Engineer: The target is a glutathione S-transferase from Panicoideae: MARFWAAYIDDKLLSSFLTTSTGKTDEERAEGRRQSSAAAEVLEEALKEYSKGRLFFGGDSVGYVDIVLGGFIPWLRLIDRSTGSKQFDAGMTPLLAAWLEHFGSLDAAKAVMPDLERLVAESDRVL

The starting design is an 80-residue minibinder: DRRYRLLGFMRLYKQLFAIYFMVMDRKEESGDREGEEEAVEIVRELFDVRFRRFTGDDDDDDDDEEIEELEEKLEELARA

Modelled complex:
């Protein structure tokens, strides 16, 4: 089960983030955002099923799926900032929104999190 | 091309992030706090070097050697 969801993230979520980030037209970037929302809804259902009412895909502790998804956090934050909307929106995917806050607050995750403002600044220079 | 460099950094980040967490989990299980601190420092330096390459502010040859050294250190730490 963990291998399936890790592959899902690296395929569907990655693809949607690439389309959102590299789309040449407003319409292509909007398609990327729709794909991201669809993937988030699928992941929300997976989190509901596997967390068993706990914090993580691994339940009470960080599992492999959590780690794979956690590696996308800087990219997700950059997309949120650049689009003015949350990809893991609490109204649509409340468990993923909570997951993002909990995983992102782990000391180990915070220790290696890139500076969002530097990423934003460089992104603006490219655009 | 700068956009591709930024995306390249993001893809490398997620790969290194997974290795980092596996090392951190192993060191926590063994109670190796020095190993945990070393993993953080190695990974922070790796991200910093790779971020500088994405911005185009740095020399490619020196960065490649530094990256190889840091990746070797991290691999050794994972095995220890």
């Amino acid at each position: 089960m963990a291998r399936f969801w890790a592959a899902y993230i690296d395929d569907k979520l990655l693809s949607s983030f690439l389309t959102t980030s590299t789309g040449k037209t407003d319409e292509e970037r909007a398609e990327g955002r729709r794909q991201s929302s669809a993937a988030a809804e699928v992941l929300e259902e997976a989190l509901k099923e596997y967390s068993k009412g706990r914090l993580f895909f691994g339940g009470d502790s960080v599992g492999y799926v959590d780690i794979v998804l956690g590696g996308f956090i800087p990219w997700l934050r950059l997309i949120d900032r650049s689009t003015g909307s949350k990809q893991f929106d609490a109204g649509m995917t409340p468990l993923l929104a909570a997951w993002l806050e909990h995983f992102g607050s782990l000391d180990a995750a915070k220790a290696v999190m890139p500076d969002l403002e530097r990423l934003v600044a460089e992104s603006d220079r490219v655009l | 091309d700068r956009r591709y460099r930024l995306l390249g950094f993001m893809r490398l980040y997620k790969q290194l992030f997974a290795i980092y967490f596996m090392v951190m989990d192993r060191k926590e299980e063994s109670g190796d706090r020095e190993g945990e601190e070393e993993a953080v420092e190695i990974v922070r330096e790796l991200f910093d070097v790779r971020f500088r390459r994405f911005t185009g502010d740095d020399d490619d040859d020196d960065d490649d050697e530094e990256i190889e050294e840091l990746e070797e250190k991290l691999e050794e730490l994972a095995r220890a």

How does it sit?

Analyst: All structures and outcomes here are computed predictions, untested by experiment. In the binder's first helix, Leu7 and Met10 meet target Trp75, while Tyr13, Lys14 and Phe17 gather around target Gly71. The second helix runs across target Ala111, Val112, Arg118, Leu119 and Glu122.

Engineer: What happens with binder leucine 6 to isoleucine and tyrosine 20 to arginine?

Analyst: That mutant is predicted to bind far more weakly. Leu6 rested on target Ser123, and Tyr20 covered target Ala108 and Val112, hydrogen bonding to the Ala108 backbone. No reliable placement emerges for the mutant, and neither swap can be singled out.

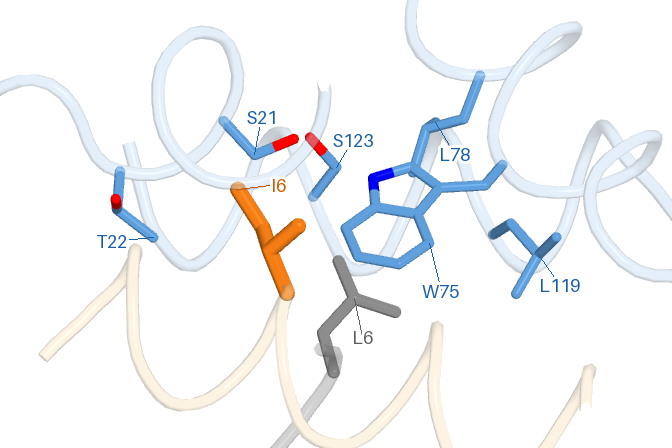
Leucine 6 to isoleucine, overlaid on the earlier pose, with the old side chain gray, the new one orange and target residues, including Trp75 and Ser123, blue. Here and below, any dashes link polar atoms that lie close in one sampled model; a bond that most other predictions lack is treated as absent in the text.

Engineer: And alanine 18 to glutamate, phenylalanine 21 to tyrosine, valine 40 to isoleucine and phenylalanine 54 to proline?

Analyst: Predicted binding is about the same. Tyr21 adds target Val62 to its contacts, and Ile40 adds target Val112. But Glu18 lies near the like charge of target Asp10, and Pro54 gives up target Glu122, so gains and losses may cancel.

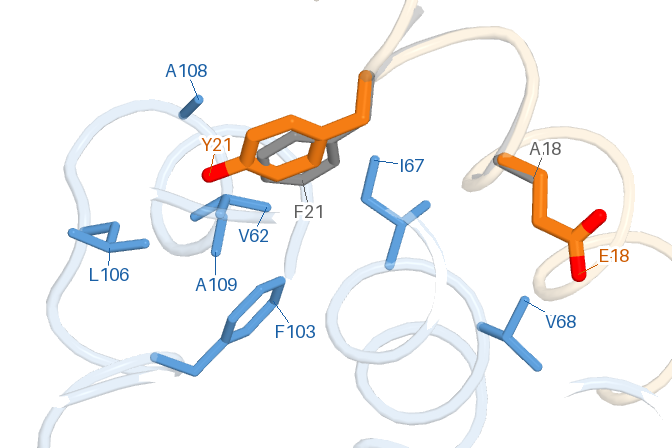
Phenylalanine 21 to tyrosine and alanine 18 to glutamate, near target Val62, Ile67 and Phe103.

Engineer: What about tyrosine 13 to arginine, lysine 14 to glutamate, phenylalanine 21 to histidine and phenylalanine 54 to tryptophan?

Analyst: The calculation strongly disfavors it and finds no dependable pose. Lys14 had a salt bridge to target Asp10, which glutamate could repel. Tyr13 and Phe21 lay on largely nonpolar surface, which may suit arginine and histidine poorly.

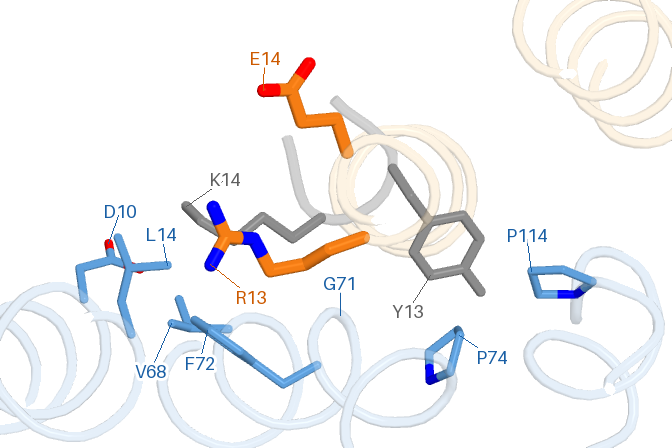
Tyrosine 13 to arginine and lysine 14 to glutamate, overlaid on the earlier pose near target Asp10, Gly71 and Pro74.

Engineer: Lysine 14 to phenylalanine, with phenylalanine 17 to methionine?

Analyst: Modelled binding hardly changes. Phe14 loses the salt bridge and touches target Val68, while Met17 keeps only target Val112. The contacts don't explain why this costs so little, but the bridge seems dispensable.

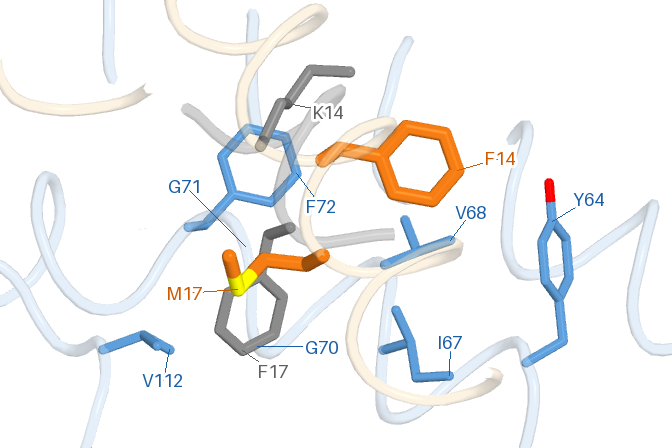
Phenylalanine 17 to methionine and lysine 14 to phenylalanine, near target Val68, Gly71 and Val112.

Engineer: How about leucine 6 to methionine, leucine 7 to methionine, phenylalanine 17 to histidine and phenylalanine 54 to tyrosine?

Analyst: It is predicted to bind about equally well. His17 keeps a ring against target Gly70, Gly71 and Phe103 and hydrogen bonds to the backbone of target Ile67, perhaps offsetting the cost of burying a polar group. Both flexible methionines find packing partners, while Tyr54 only grazes target Glu122.

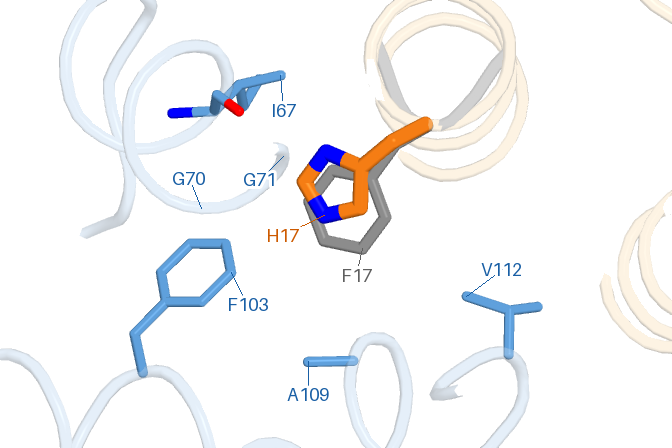
Phenylalanine 17 to histidine, near target Ile67, Gly70 and Phe103.

Engineer: Leucine 7 to asparagine, phenylalanine 9 to tyrosine, lysine 14 to tyrosine and phenylalanine 51 to isoleucine?

Analyst: This mutant is predicted to bind much worse. Asn7 loses target Thr22 and Trp75, and Ile51 loses target Leu119. Tyr14 trades the salt bridge for a hydrogen bond, but the thinner hydrophobic packing is a likelier cause.

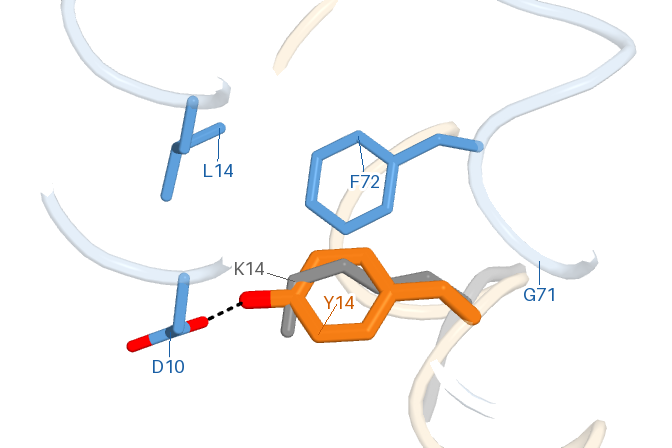
Lysine 14 to tyrosine, near target Asp10, Gly71 and Phe72.

Engineer: What of arginine 2 to tyrosine, tyrosine 13 to phenylalanine, valine 43 to lysine and arginine 44 to lysine?

Analyst: It is heavily disfavored by the calculation, with no trustworthy pose. Phe13 lacks the hydroxyl that presumably bonded Tyr13 to the backbone of target Val112, and Lys43 puts charge where valine touched that same nonpolar residue. Either could matter, as could disturbing Arg44's bond to target Ala111.

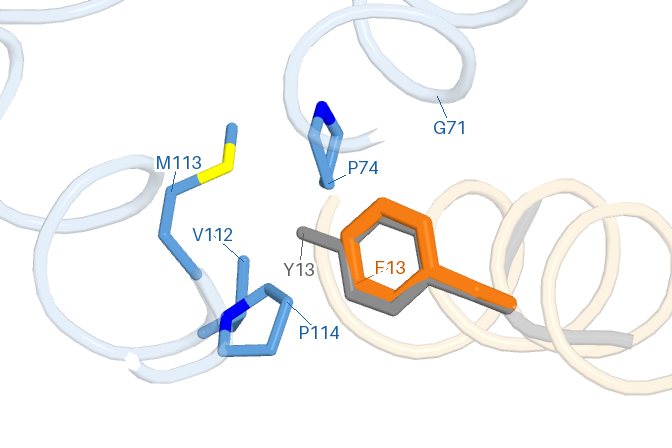
Tyrosine 13 to phenylalanine, near target Pro74, Val112 and Pro114.

Engineer: And leucine 7 to tyrosine, methionine 24 to leucine, phenylalanine 51 to tyrosine and threonine 55 to asparagine?

Analyst: It is predicted to bind worse, so the starting design still stands. Tyr51 hydrogen bonds to target Arg118 but leaves target Leu119, Tyr7 loses target Thr22, and Asn55 merely brushes target Glu122. The new bond may not repay the lost packing.

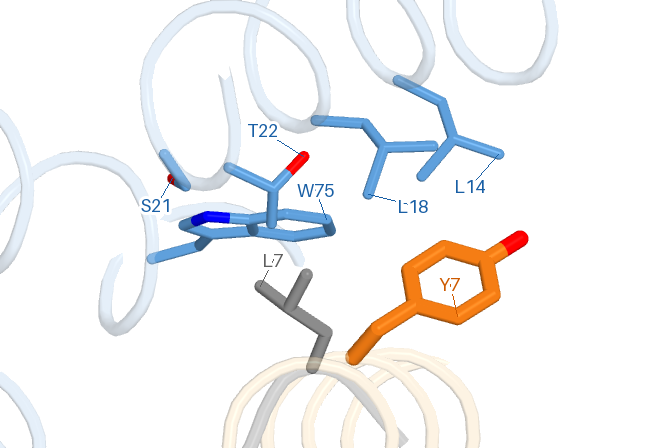
Leucine 7 to tyrosine, near target Leu18, Thr22 and Trp75.

Engineer: Lysine 14 to proline, with aspartate 25 to glutamine?

Analyst: This is predicted to bind more tightly, and both swaps carry forward in the best design so far. Pro14 drops the salt bridge but stays on target Gly71 and Phe72, while Gln25 remains peripheral. Binder Arg3 gains a hydrogen bond to target Thr22, and the backbone of binder Met10 gains one to target Trp75. Proline usually strains a helix, but its missing amide hydrogen may free the carbonyl four residues back for that bond.

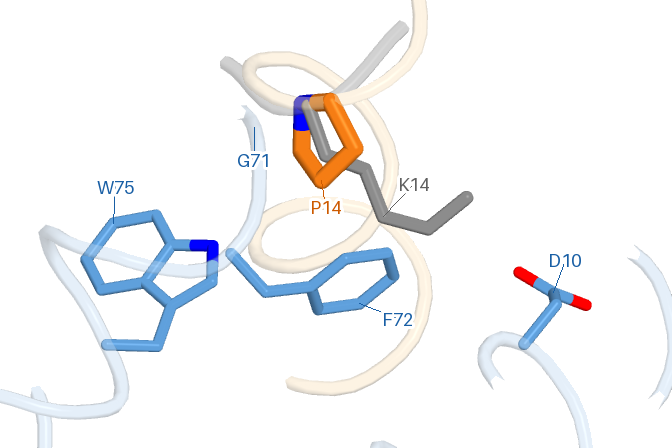
Lysine 14 to proline, near target Gly71, Phe72 and Trp75.

Engineer: From there, leucine 7 to isoleucine, tyrosine 20 to phenylalanine, aspartate 48 to glutamine and phenylalanine 54 to arginine?

Analyst: The mutant is predicted to bind far worse, and its pose moves. Phe20 cannot hydrogen bond to the backbone of target Ala108. On the second helix, Gln48 loses a salt bridge to target Arg118 and Arg54 leaves target Val126, so several anchors go at once.

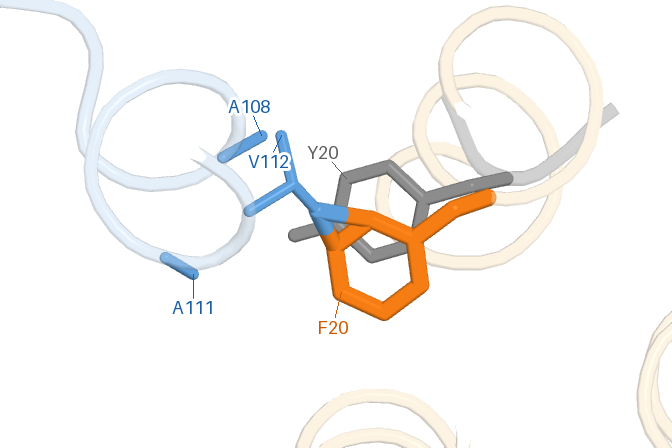
Tyrosine 20 to phenylalanine, near target Ala108, Ala111 and Val112.

Engineer: Arginine 11 to lysine, proline 14 to asparagine, phenylalanine 51 to glutamate and phenylalanine 54 to tyrosine?

Analyst: The calculation disfavors that by a wide margin. The binder shifts, Lys11 lacks arginine's salt bridge to target Asp10, and Asn14 loses target Gly71. Glu51 pairs with target Arg118 but leaves target Glu122 and Val126, suggesting that a charge pair is a poor substitute for the ring.

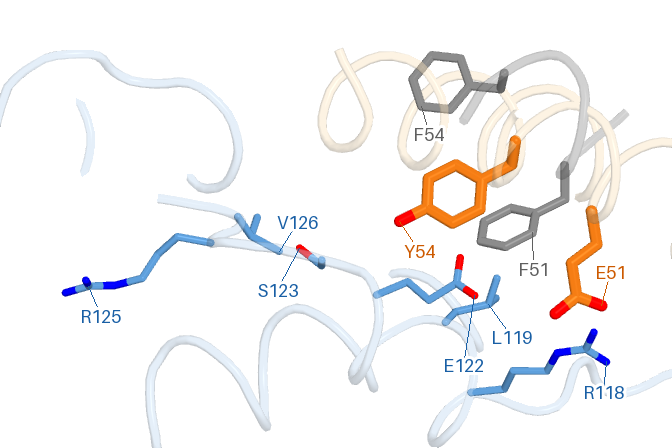
Phenylalanine 51 to glutamate and phenylalanine 54 to tyrosine, near target Arg118, Leu119 and Glu122.

Engineer: What about leucine 7 to arginine, alanine 18 to valine, methionine 22 to glutamine and threonine 55 to serine?

Analyst: It is predicted to bind better, and all four swaps join the best design so far. Val18 packs against target Ile67 and Val68, a nonpolar patch alanine scarcely reached. Arg7 keeps target Leu18, Ser55 keeps a backbone hydrogen bond to target Arg125, and Gln22 stays marginal. Valine's extra bulk is a plausible cause, though it isn't isolated.

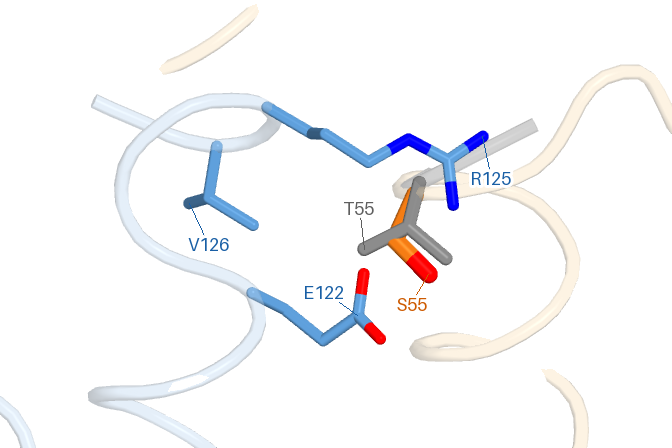
Threonine 55 to serine, near target Glu122, Arg125 and Val126.

Engineer: Arginine 2 to glycine, with phenylalanine 51 to arginine?

Analyst: That mutant is predicted to bind much more weakly. Gly2 loses arginine's packing and hydrogen bond with target Leu127. Arg51 forms a salt bridge to target Glu122, but sits near positive target Arg118 and abandons target Leu119 and Val126.

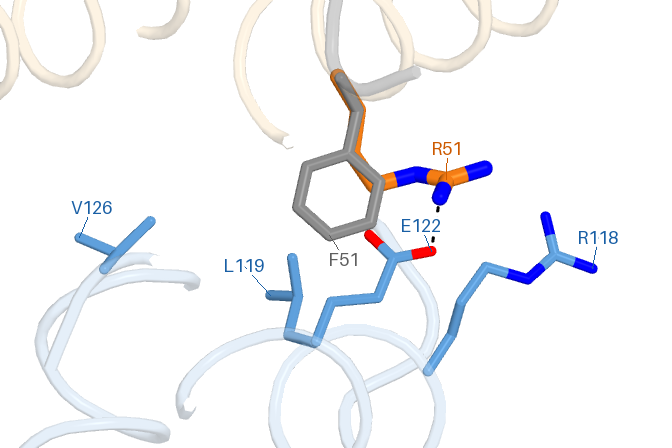
Phenylalanine 51 to arginine, near target Arg118, Leu119 and Glu122.

Engineer: And phenylalanine 51 to arginine with arginine 11 to lysine?

Analyst: It too is predicted to bind far worse. Lys11 preserves the contacts with target Asp10 and Leu14, which points toward Arg51. It again pairs with target Glu122 while losing the ring's hydrophobic contacts. Binder Tyr13 also loses its hydrogen bond to target Val112.

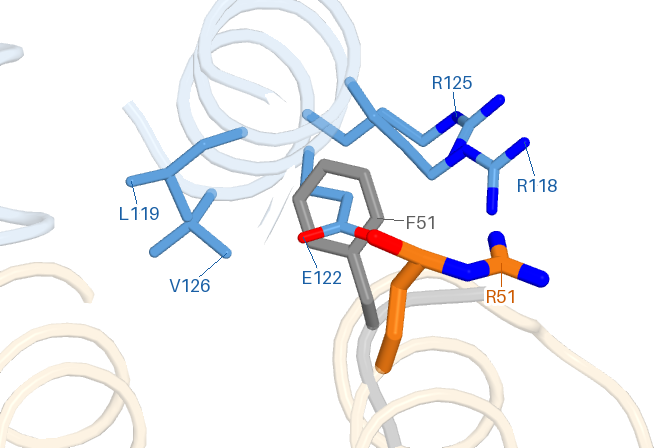
Phenylalanine 51 to arginine, near target Glu122, Arg125 and Val126.

Engineer: Glycine 8 to phenylalanine, with proline 14 to asparagine?

Analyst: This is disfavored by the calculation. Position 8 makes no lasting contact either way. Asn14 loses target Gly71, and the bond from the backbone of binder Met10 to target Trp75 disappears, consistent with proline making it possible.

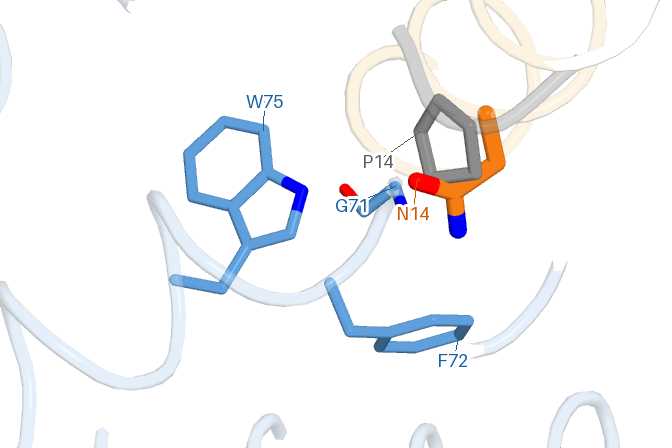
Proline 14 to asparagine, near target Gly71, Phe72 and Trp75.

Engineer: What if proline 14 to asparagine comes with aspartate 48 to glutamate?

Analyst: It is predicted to bind more weakly. Glu48 keeps the salt bridge to target Arg118, so Asn14 is the likelier cause. Although it makes its own hydrogen bond to target Trp75, the Met10 bond and the packing on target Gly71 vanish again.

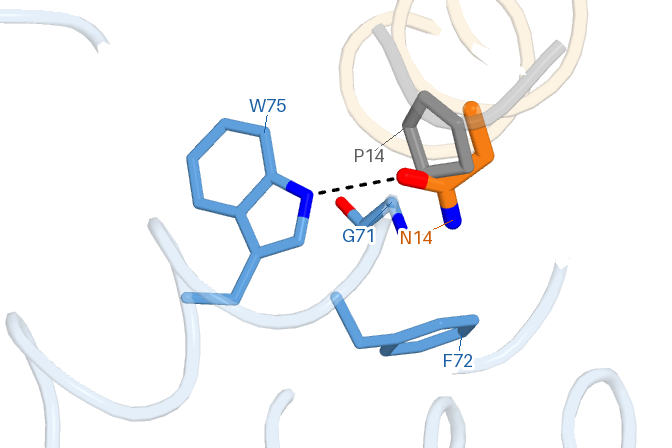
Proline 14 to asparagine, beside target Gly71, Phe72 and Trp75.

Engineer: Arginine 3 to serine, arginine 11 to proline, tyrosine 13 to glutamine and phenylalanine 54 to leucine?

Analyst: The calculation strongly disfavors it, and the binder repositions. Ser3 loses hydrogen bonds to target Ser15 and Thr19, Pro11 loses the bridge to target Asp10, and Gln13 holds none of tyrosine's contacts. Leu54 still meets target Val126, so the first helix probably accounts for the damage.

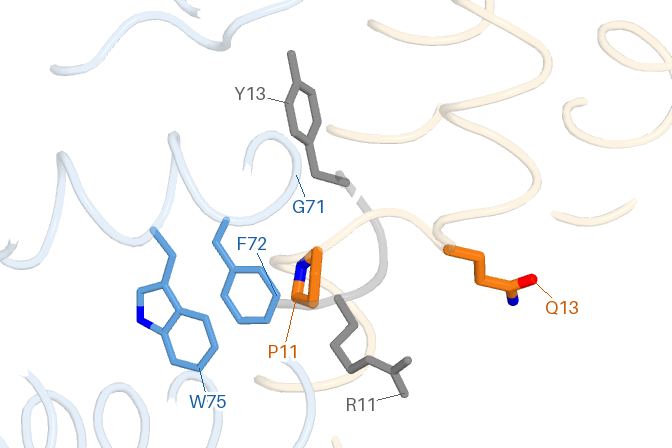
Tyrosine 13 to glutamine and arginine 11 to proline, with the old binder overlaid on the new pose near target Gly71, Phe72 and Trp75.

Engineer: How about arginine 7 to glutamine, valine 18 to isoleucine, phenylalanine 51 to leucine and glycine 56 to lysine?

Analyst: Predicted binding is essentially level, so these swaps aren't kept. Gln7 retains target Leu18, Ile18 adds target Tyr64, and Lys56, in a loop, finds no regular partner. Leu51 loses target Leu119 and Val126, a loss that gains elsewhere may offset.

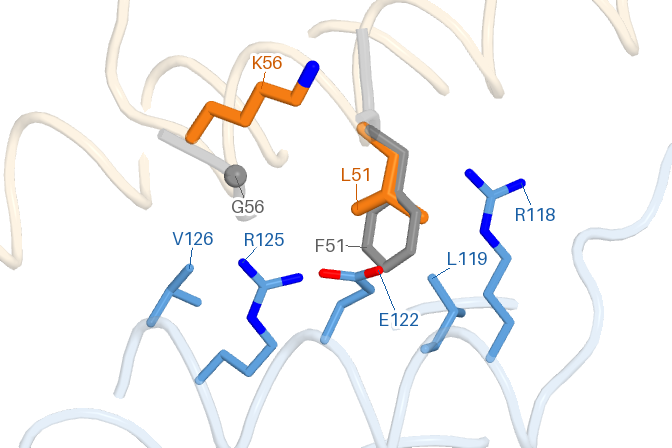
Phenylalanine 51 to leucine and glycine 56 to lysine, near target Arg118, Glu122 and Arg125.

Engineer: Which design is best overall?

Analyst: The one carrying Arg7, Pro14, Val18, Gln22, Gln25 and Ser55. It has a confidently modelled interface and is predicted to bind far better than the start: DRRYRLRGFMRLYPQLFVIYFQVMQRKEESGDREGEEEAVEIVRELFDVRFRRFSGDDDDDDDDEEIEELEEKLEELARA

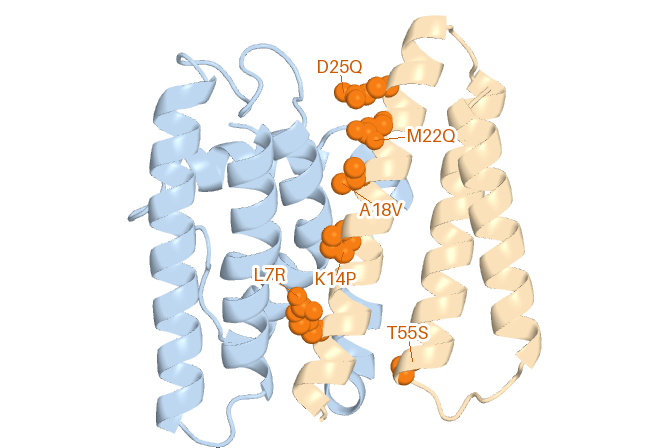
The whole final complex, with the target pale blue, the binder pale orange and side chains that differ from the start as orange spheres.

Engineer: So what does this target want from a binder?

Analyst: On the first helix, the predictions favor rings at 13, 17, 20 and 21 over the surface around target Gly71, Phe103 and Val112, with tyrosines at 13 and 20 to reach the target's backbone. Position 17 also tolerates methionine. They favor proline at 14, alongside Met10's backbone bond to target Trp75, and a branched nonpolar residue at 18. Arginines at 2, 3 and 11 supply polar contacts.

On the second helix, they favor nonpolar residues at 40 and 43, an acid at 48 facing target Arg118, and phenylalanine at 51, where leucine is tolerated in one combination.

They disfavor mutants with a charge at 51, asparagine in place of Pro14, or either of those tyrosines replaced. Every mutant combines swaps, so these preferences are inferences, best supported at 14 and 51.